A surface of aromatic and aliphatic side chains offers few hydrogen bonds to position a partner, so a binder must recognize it largely by shape while accommodating the charges at its rim. The site considered here, on a bacterial Cupin type-2 domain-containing protein, poses this problem with a nonpolar face of strands bordered by loops. The binder is a helical miniprotein of 64 residues. Every structure and binding outcome described here is predicted by computation, and none is measured.

Target sequence: MIADDFLKLDEADEAARLQASDNLFHVLFKRDDFSMELFAPRGTDTQTPHTQDEVYVISSGQSQFLRGDQVVSVRAGDALFVPAGMVHRFFDFSDDFRTWVIFFGPEGGCK

Starting binder sequence: SLDFSKMSEKEKAMYIAAMMILVQKPNPSPEDKRLLREIHEGLKANEQLRIFAILWQDQVERVL

Here is the predicted structure of the unmutated complex.
């Protein structure tokens, strides 16, 4: 008999929870400077710059991505880095677009 | 072998992201599996980061 269960993050289950709600994202866990979300924008991505460095790991679909004055296309399996304080947003995303987000490091970003 | 205690916070986050990419890759190469194993073992050995190894343990085991 297993004394403890392992915690798992199931992308499909979390996506279904987001789809059933009015929320565009769920904070899935937070420990020290690390935290993780699943983000599923609808309509227009209106996010504002964050205080920590962040990495996106695209889990579903495809999108255009603006970071500062650069635009790239991304799809499931791609990753993106955004320095703290930098303006960014997804746009022209597919209906099934979803992404993991990892926030890390000190406020204001790593030097 | 990966020693995360010697890495910056950015390097740690990038390796965690790499694990997450590798576990969803539909046809991982032998090199992908070797890297996945090294990342996962390194995360398990690091007190700060072993929670990430635990959270993805089932997915990693399915690939390896």
């Amino acid at each position: 008999m297993i004394a403890d269960d392992f915690l798992k993050l199931d992308e499909a289950d979390e996506a279904a929870r987001l789809q059933a709600s009015d929320n565009l994202f769920h904070v899935l866990f937070k420990r020290d400077d690390f935290s993780m979300e699943l983000f599923a924008p609808r309509g227009t991505d209106t996010q504002t710059p964050h205080t920590q460095d962040e990495v996106y790991v695209i889990s579903s679909g495809q999108s255009q991505f603006l970071r500062g004055d650069q635009v790239v296309s991304v799809r499931a399996g791609d990753a993106l880095f955004v320095p703290a304080g930098m303006v960014h947003r997804f746009f022209d995303f597919s209906d099934d677009f979803r992404t993991w987000v990892i926030f890390f490091g000190p406020e204001g970003g790593c030097k | 072998s990966l020693d995360f205690s010697k890495m910056s916070e950015k390097e740690k986050a990038m390796y965690i992201a790499a694990m997450m990419i590798l576990v969803q890759k539909p046809n991982p190469s032998p090199e992908d599996k070797r890297l996945l194993r090294e990342i996962h073992e390194g995360l398990k050995a690091n007190e700060q980061l072993r929670i990430f190894a635990i959270l993805w343990q089932d997915q990693v085991e399915r690939v390896l």

At the start, binder helix 1 lies across target Phe34, Met36, Val57, Trp100, Ile102 and Phe104, while helix 3 meets target Phe29 and the segment from Phe6 to Leu9. Each design is made from and compared with the reference, the best design up to that point.

## Design 1: A17F

With A17F, computed binding goes down, and the starting design remains the reference. Binder Ala17, in helix 1, only grazes target Val55, Val57 and Ile102. The phenylalanine variant cannot be placed reliably, which suggests that this light contact does not mean there is room for a ring.

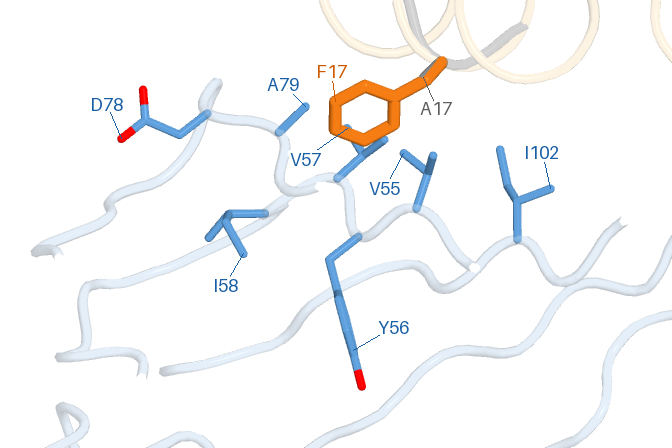
A17F laid onto the earlier pose, with the old side chain gray, the new one orange and target residues, including Val55, Val57 and Ile102, blue. Dashes in these pictures mark polar contacts in a single prediction; the text counts only contacts that most of the models share.

## Design 2: Q24M

Computed binding goes up with Q24M, which is carried forward. Binder Gln24, in helix 1, hydrogen bonds to the backbone of target Ile58, whereas methionine rests against target Gly77. Binder Leu55 and Asp58 also gain contact with target Lys8. A nonpolar contact may be worth more here than a hydrogen bond that requires stripping water from an amide.

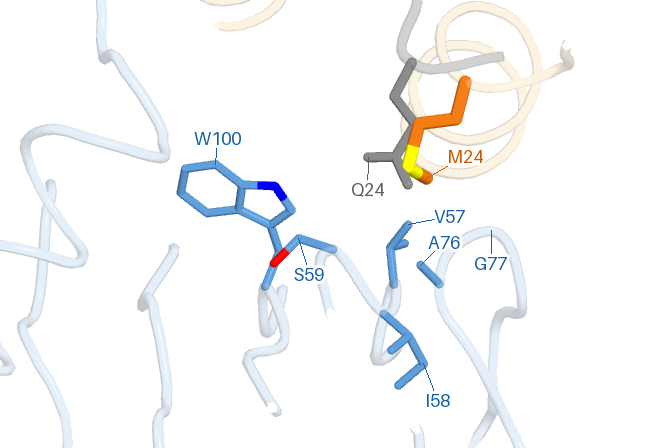
Q24M beside target Ile58, Gly77 and Trp100.

## Design 3: I51T

I51T sends computed binding sharply down and is discarded. Binder Ile51, in helix 3, lies against target Ile2 and Phe29, and with threonine no dependable complex emerges. The smaller, polar side chain probably covers this hydrophobic patch poorly.

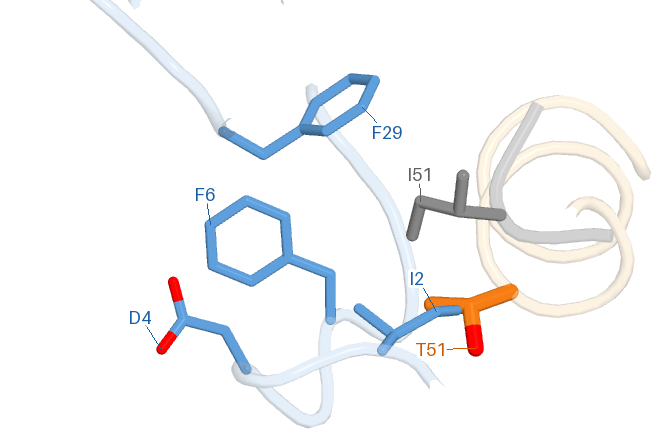
I51T laid onto the earlier pose, near target Ile2, Phe6 and Phe29.

## Design 4: I54Q

After I54Q, computed binding is about the same, so the reference stands. Binder Ile54, in helix 3, contacts target Leu7, while glutamine merely brushes target Phe6 and Leu7. Binder Ile51 also loses its contact with target Phe29, at no evident cost.

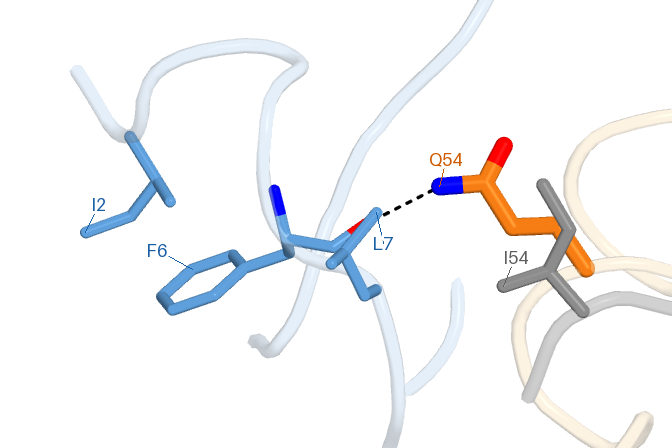
I54Q beside target Ile2, Phe6 and Leu7.

## Design 5: I54V

I54V leaves computed binding essentially level and is not kept. Valine lies against target Phe6 instead of Leu7. Since both a polar and a smaller nonpolar residue are tolerated, binder position 54 appears to contribute little.

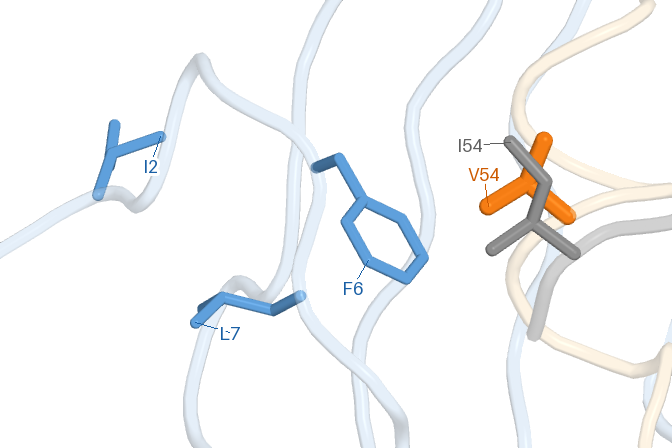
I54V beside target Ile2, Phe6 and Leu7.

## Design 6: A13G

Computed binding goes down with A13G, and alanine stays. The methyl group of binder Ala13 sits against target Phe104, and without it the pose is uncertain. Glycine both removes this contact and tends to destabilize helices, so either effect could be responsible.

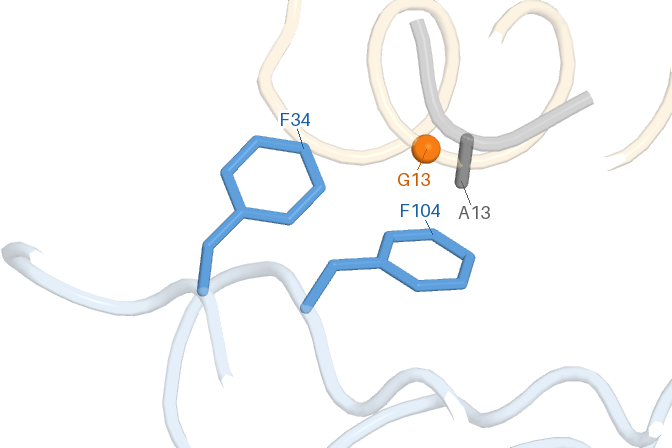
A13G near target Phe34 and Phe104.

## Design 7: A17L

Under A17L, computed binding goes down steeply, and the change is rejected. Alanine's light contacts with target Val55, Val57 and Ile102 give way to an unreliable pose. Both larger residues tried at binder position 17 are unfavorable, implying a tight space, although size alone does not explain why leucine fares worse than phenylalanine.

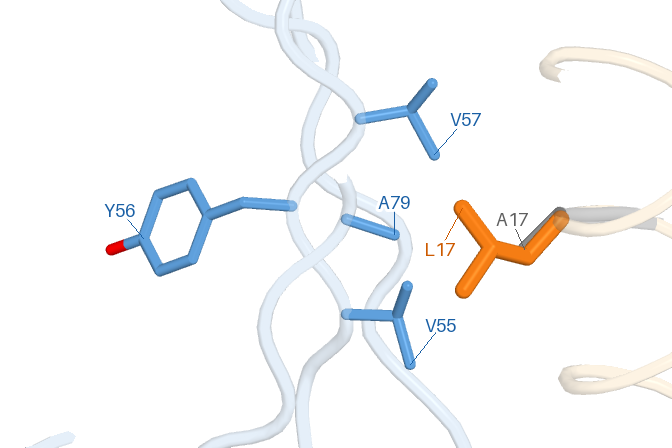
A17L laid onto the earlier pose, facing target Val55, Val57 and Ala79.

## Design 8: I21H

I21H brings computed binding down, leaving the reference as it is. Binder Ile21, in helix 1, skims target Val57, Gly77 and Ala79, and the histidine variant has no well-defined placement. A polar, flat ring may suit this nonpolar patch less than an aliphatic chain does.

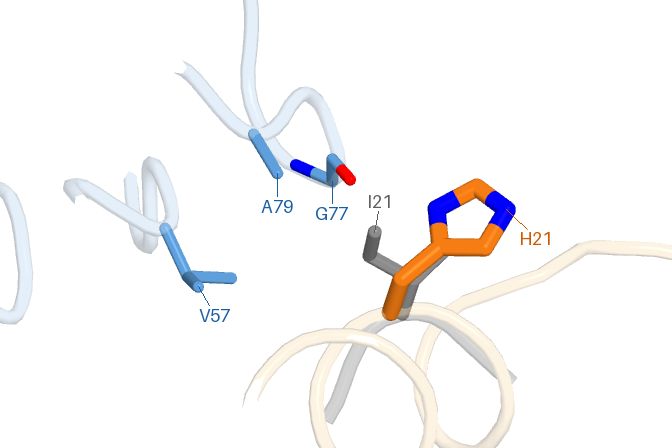
I21H near target Val57, Gly77 and Ala79.

## Design 9: E47A

Computed binding holds steady with E47A, which is not adopted. Binder Glu47, in a loop, scarcely reaches target Arg31, and alanine has no persistent partner. Elsewhere, binder Ile21 gains contact with target Gly77, and binder Ile51 loses target Phe29. The opposite charges of the original pair apparently add little.

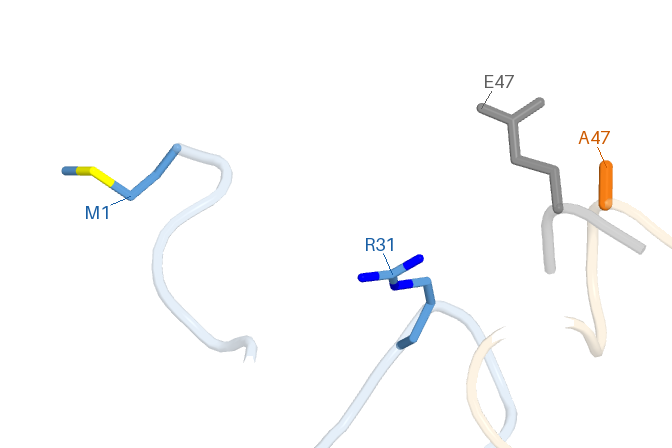
E47A near target Met1 and Arg31.

## Design 10: E47Q+I51F

Together, E47Q+I51F make no appreciable difference to computed binding, and neither is retained. Binder Gln47 has no steady contact, while Phe51 keeps target Phe29 and exchanges target Ile2 for Ala3 and Arg31. Set beside I51T, this suggests that position 51 needs hydrophobic bulk more than one exact shape, though I51F is not tested alone.

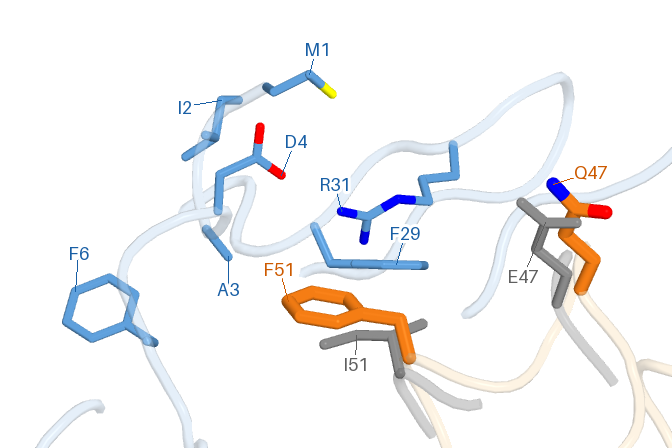
E47Q+I51F with target Ile2, Ala3, Phe29 and Arg31.

## Design 11: E9Y

With E9Y, computed binding goes up, giving a new reference. Binder Glu9, in helix 1, touches target Phe34 and Gly105 but sits near the like charge of target Asp33. Tyrosine keeps those contacts, hydrogen bonds to Asp33 and reaches target Pro106 and Cys110. Relief of repulsion and broader packing plausibly both contribute.

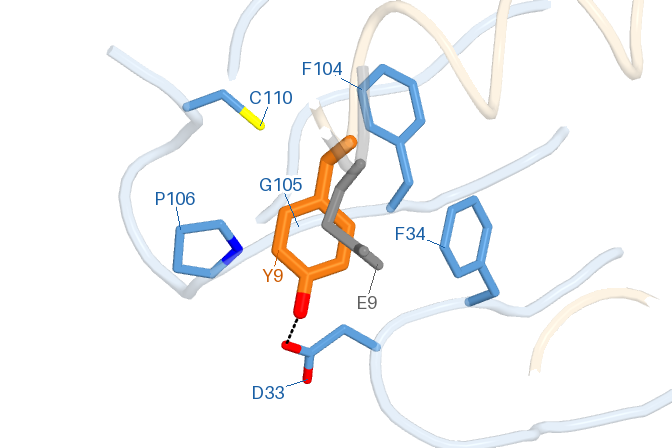
E9Y among target Asp33, Phe34, Gly105, Pro106 and Cys110.

## Design 12: M20Q

Computed binding goes far down with M20Q, so methionine is kept. Binder Met20, in helix 1, nestles among target Met36, Val57 and Trp100, whereas the glutamine variant yields no trustworthy pose. The side chains are similar in length, which points to the cost of burying an amide on the nonpolar strands.

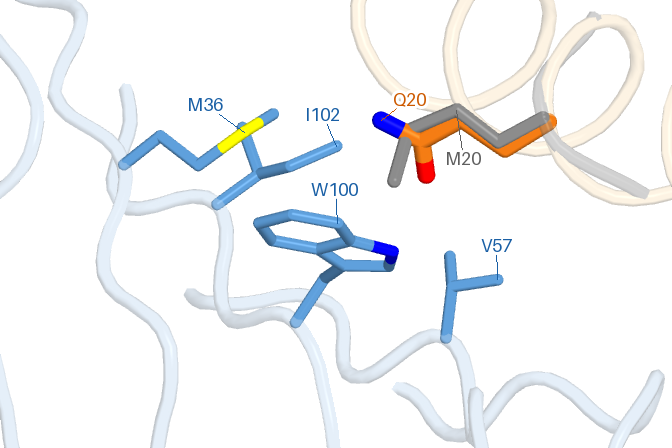
M20Q laid onto the earlier pose, with target Met36, Val57, Trp100 and Ile102.

## Design 13: Q59K

Q59K moves computed binding up and enters the reference. Binder Gln59, in helix 3, hydrogen bonds to the backbone of target Leu9, yet lysine makes no lasting target contact. Binder Met20 meanwhile trades target Met36 for Ile102. These contacts do not readily explain the gain.

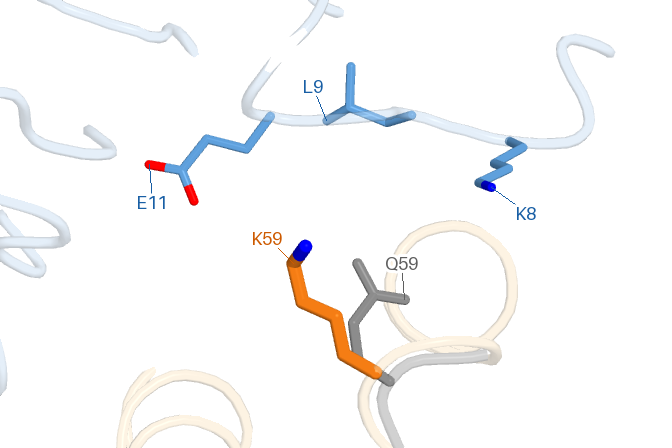
Q59K near target Lys8, Leu9 and Glu11.

## Design 14: W56F

Computed binding goes down with W56F, and the reference is unchanged. Binder Trp56, in helix 3, spans target Leu9, Met36 and Trp100, while phenylalanine reaches only Met36. Binder Met20 regains target Met36, but in this setting that seemingly does not offset the smaller ring's reduced coverage.

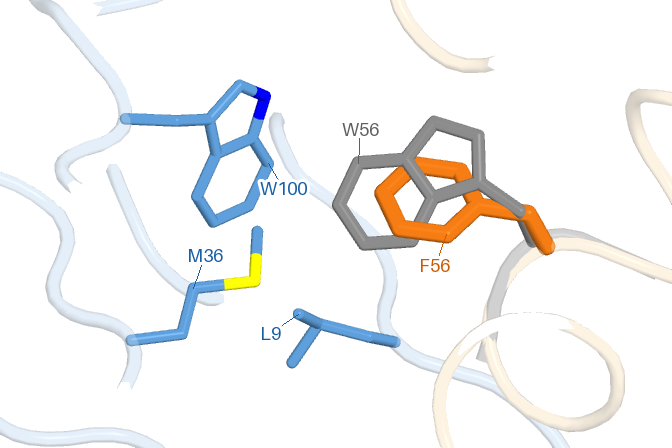
W56F with target Leu9, Met36 and Trp100.

## Design 15: L49I+W56F

For L49I+W56F, computed binding goes up, and both changes are carried forward. In the binder loop, Ile49 contacts target Phe34 as leucine does. Binder Phe56 touches target Leu9 and Met36, though not Trp100, and binder Met20 regains Met36. Binder Gln48 forms new hydrogen bonds to target Asp33 and, through its own backbone, to target Arg31. Binder Tyr9 loses its bond to Asp33, and binder Ile16 its contact with Phe34.

Because W56F alone is unfavorable, L49I accounts for the reversal, perhaps by repositioning the loop. Whether it would also help alongside Trp56 is untested.

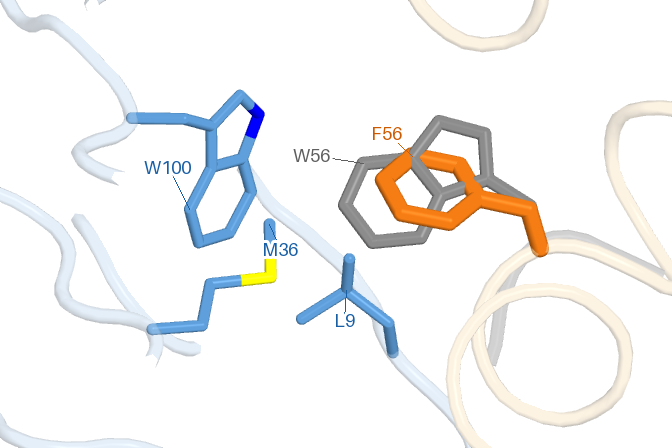
W56F in the paired design, with target Leu9, Met36 and Trp100.

## Design 16: L55M

L55M drives computed binding a long way down and is not kept. Binder Leu55, in helix 3, lies against target Leu9 and Phe29 and shares a backbone hydrogen bond with Leu9. Methionine preserves all of this and adds target Leu28, so the local contacts do not explain the loss. Farther away, binder Gln48 loses both hydrogen bonds, while binder Tyr9 bonds to target Asp33 again and binder Ile54 meets target Leu7. A shift that disturbs the loop is one possible cause.

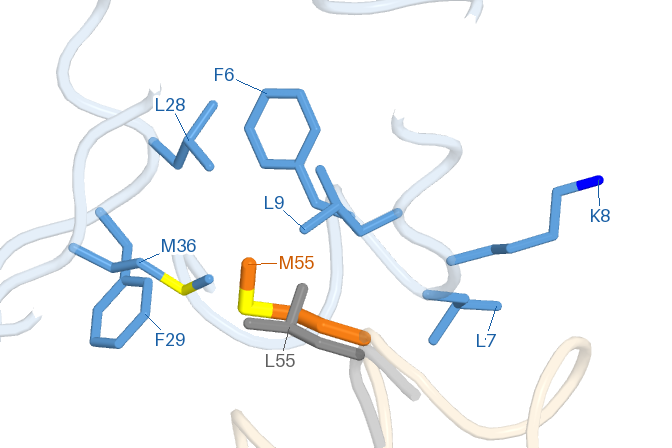
L55M among target Leu9, Leu28 and Phe29.

## What the predictions favor

The best design overall is design 15, which carries E9Y+Q24M+L49I+W56F+Q59K. Its computed binding is far above that of the start, and its interface is predicted with confidence.

Final binder sequence: SLDFSKMSYKEKAMYIAAMMILVMKPNPSPEDKRLLREIHEGLKANEQIRIFAILFQDKVERVL

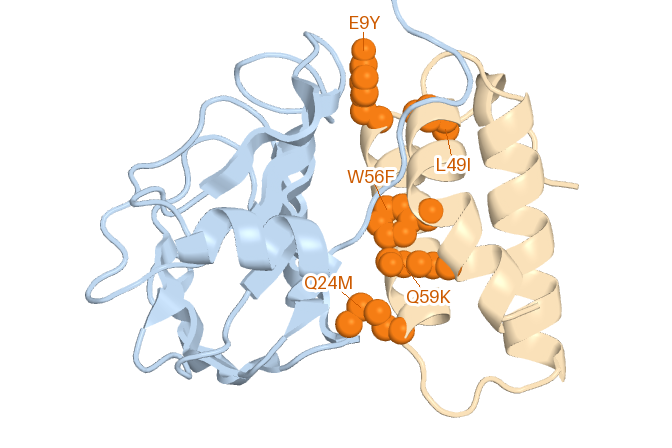
The final complex, with the target pale blue, the binder pale orange and side chains that differ from the start as orange spheres.

The predictions favor a closely fitted nonpolar center. In binder helix 1, Met20 covers target Met36, Val57 and Trp100, alanine is preferred at positions 13 and 17, and nonpolar residues do better at 21 and 24, although neither holds a steady contact in the final model. In helix 3, a large hydrophobic residue at 51, together with Phe52 and Leu55, covers target Phe29, and an aromatic residue at 56 meets target Leu9 and Met36. Phenylalanine at 56 is favored only in company with Ile49.

At the rim, the models prefer tyrosine to glutamate at binder position 9 and, for unclear reasons, lysine to glutamine at 59. The final interface also has binder Gln48 bonding to target Arg31 and Asp33, and salt bridges from binder Arg50 and Asp58 to target Asp4 and Lys8, respectively. Binder positions 47 and 54 tolerate the changes tried. The predictions disfavor an acid near target Asp33 and, in the binder, glycine at 13, bulk at 17, polar side chains at 20, 21 and 51, and methionine at 55.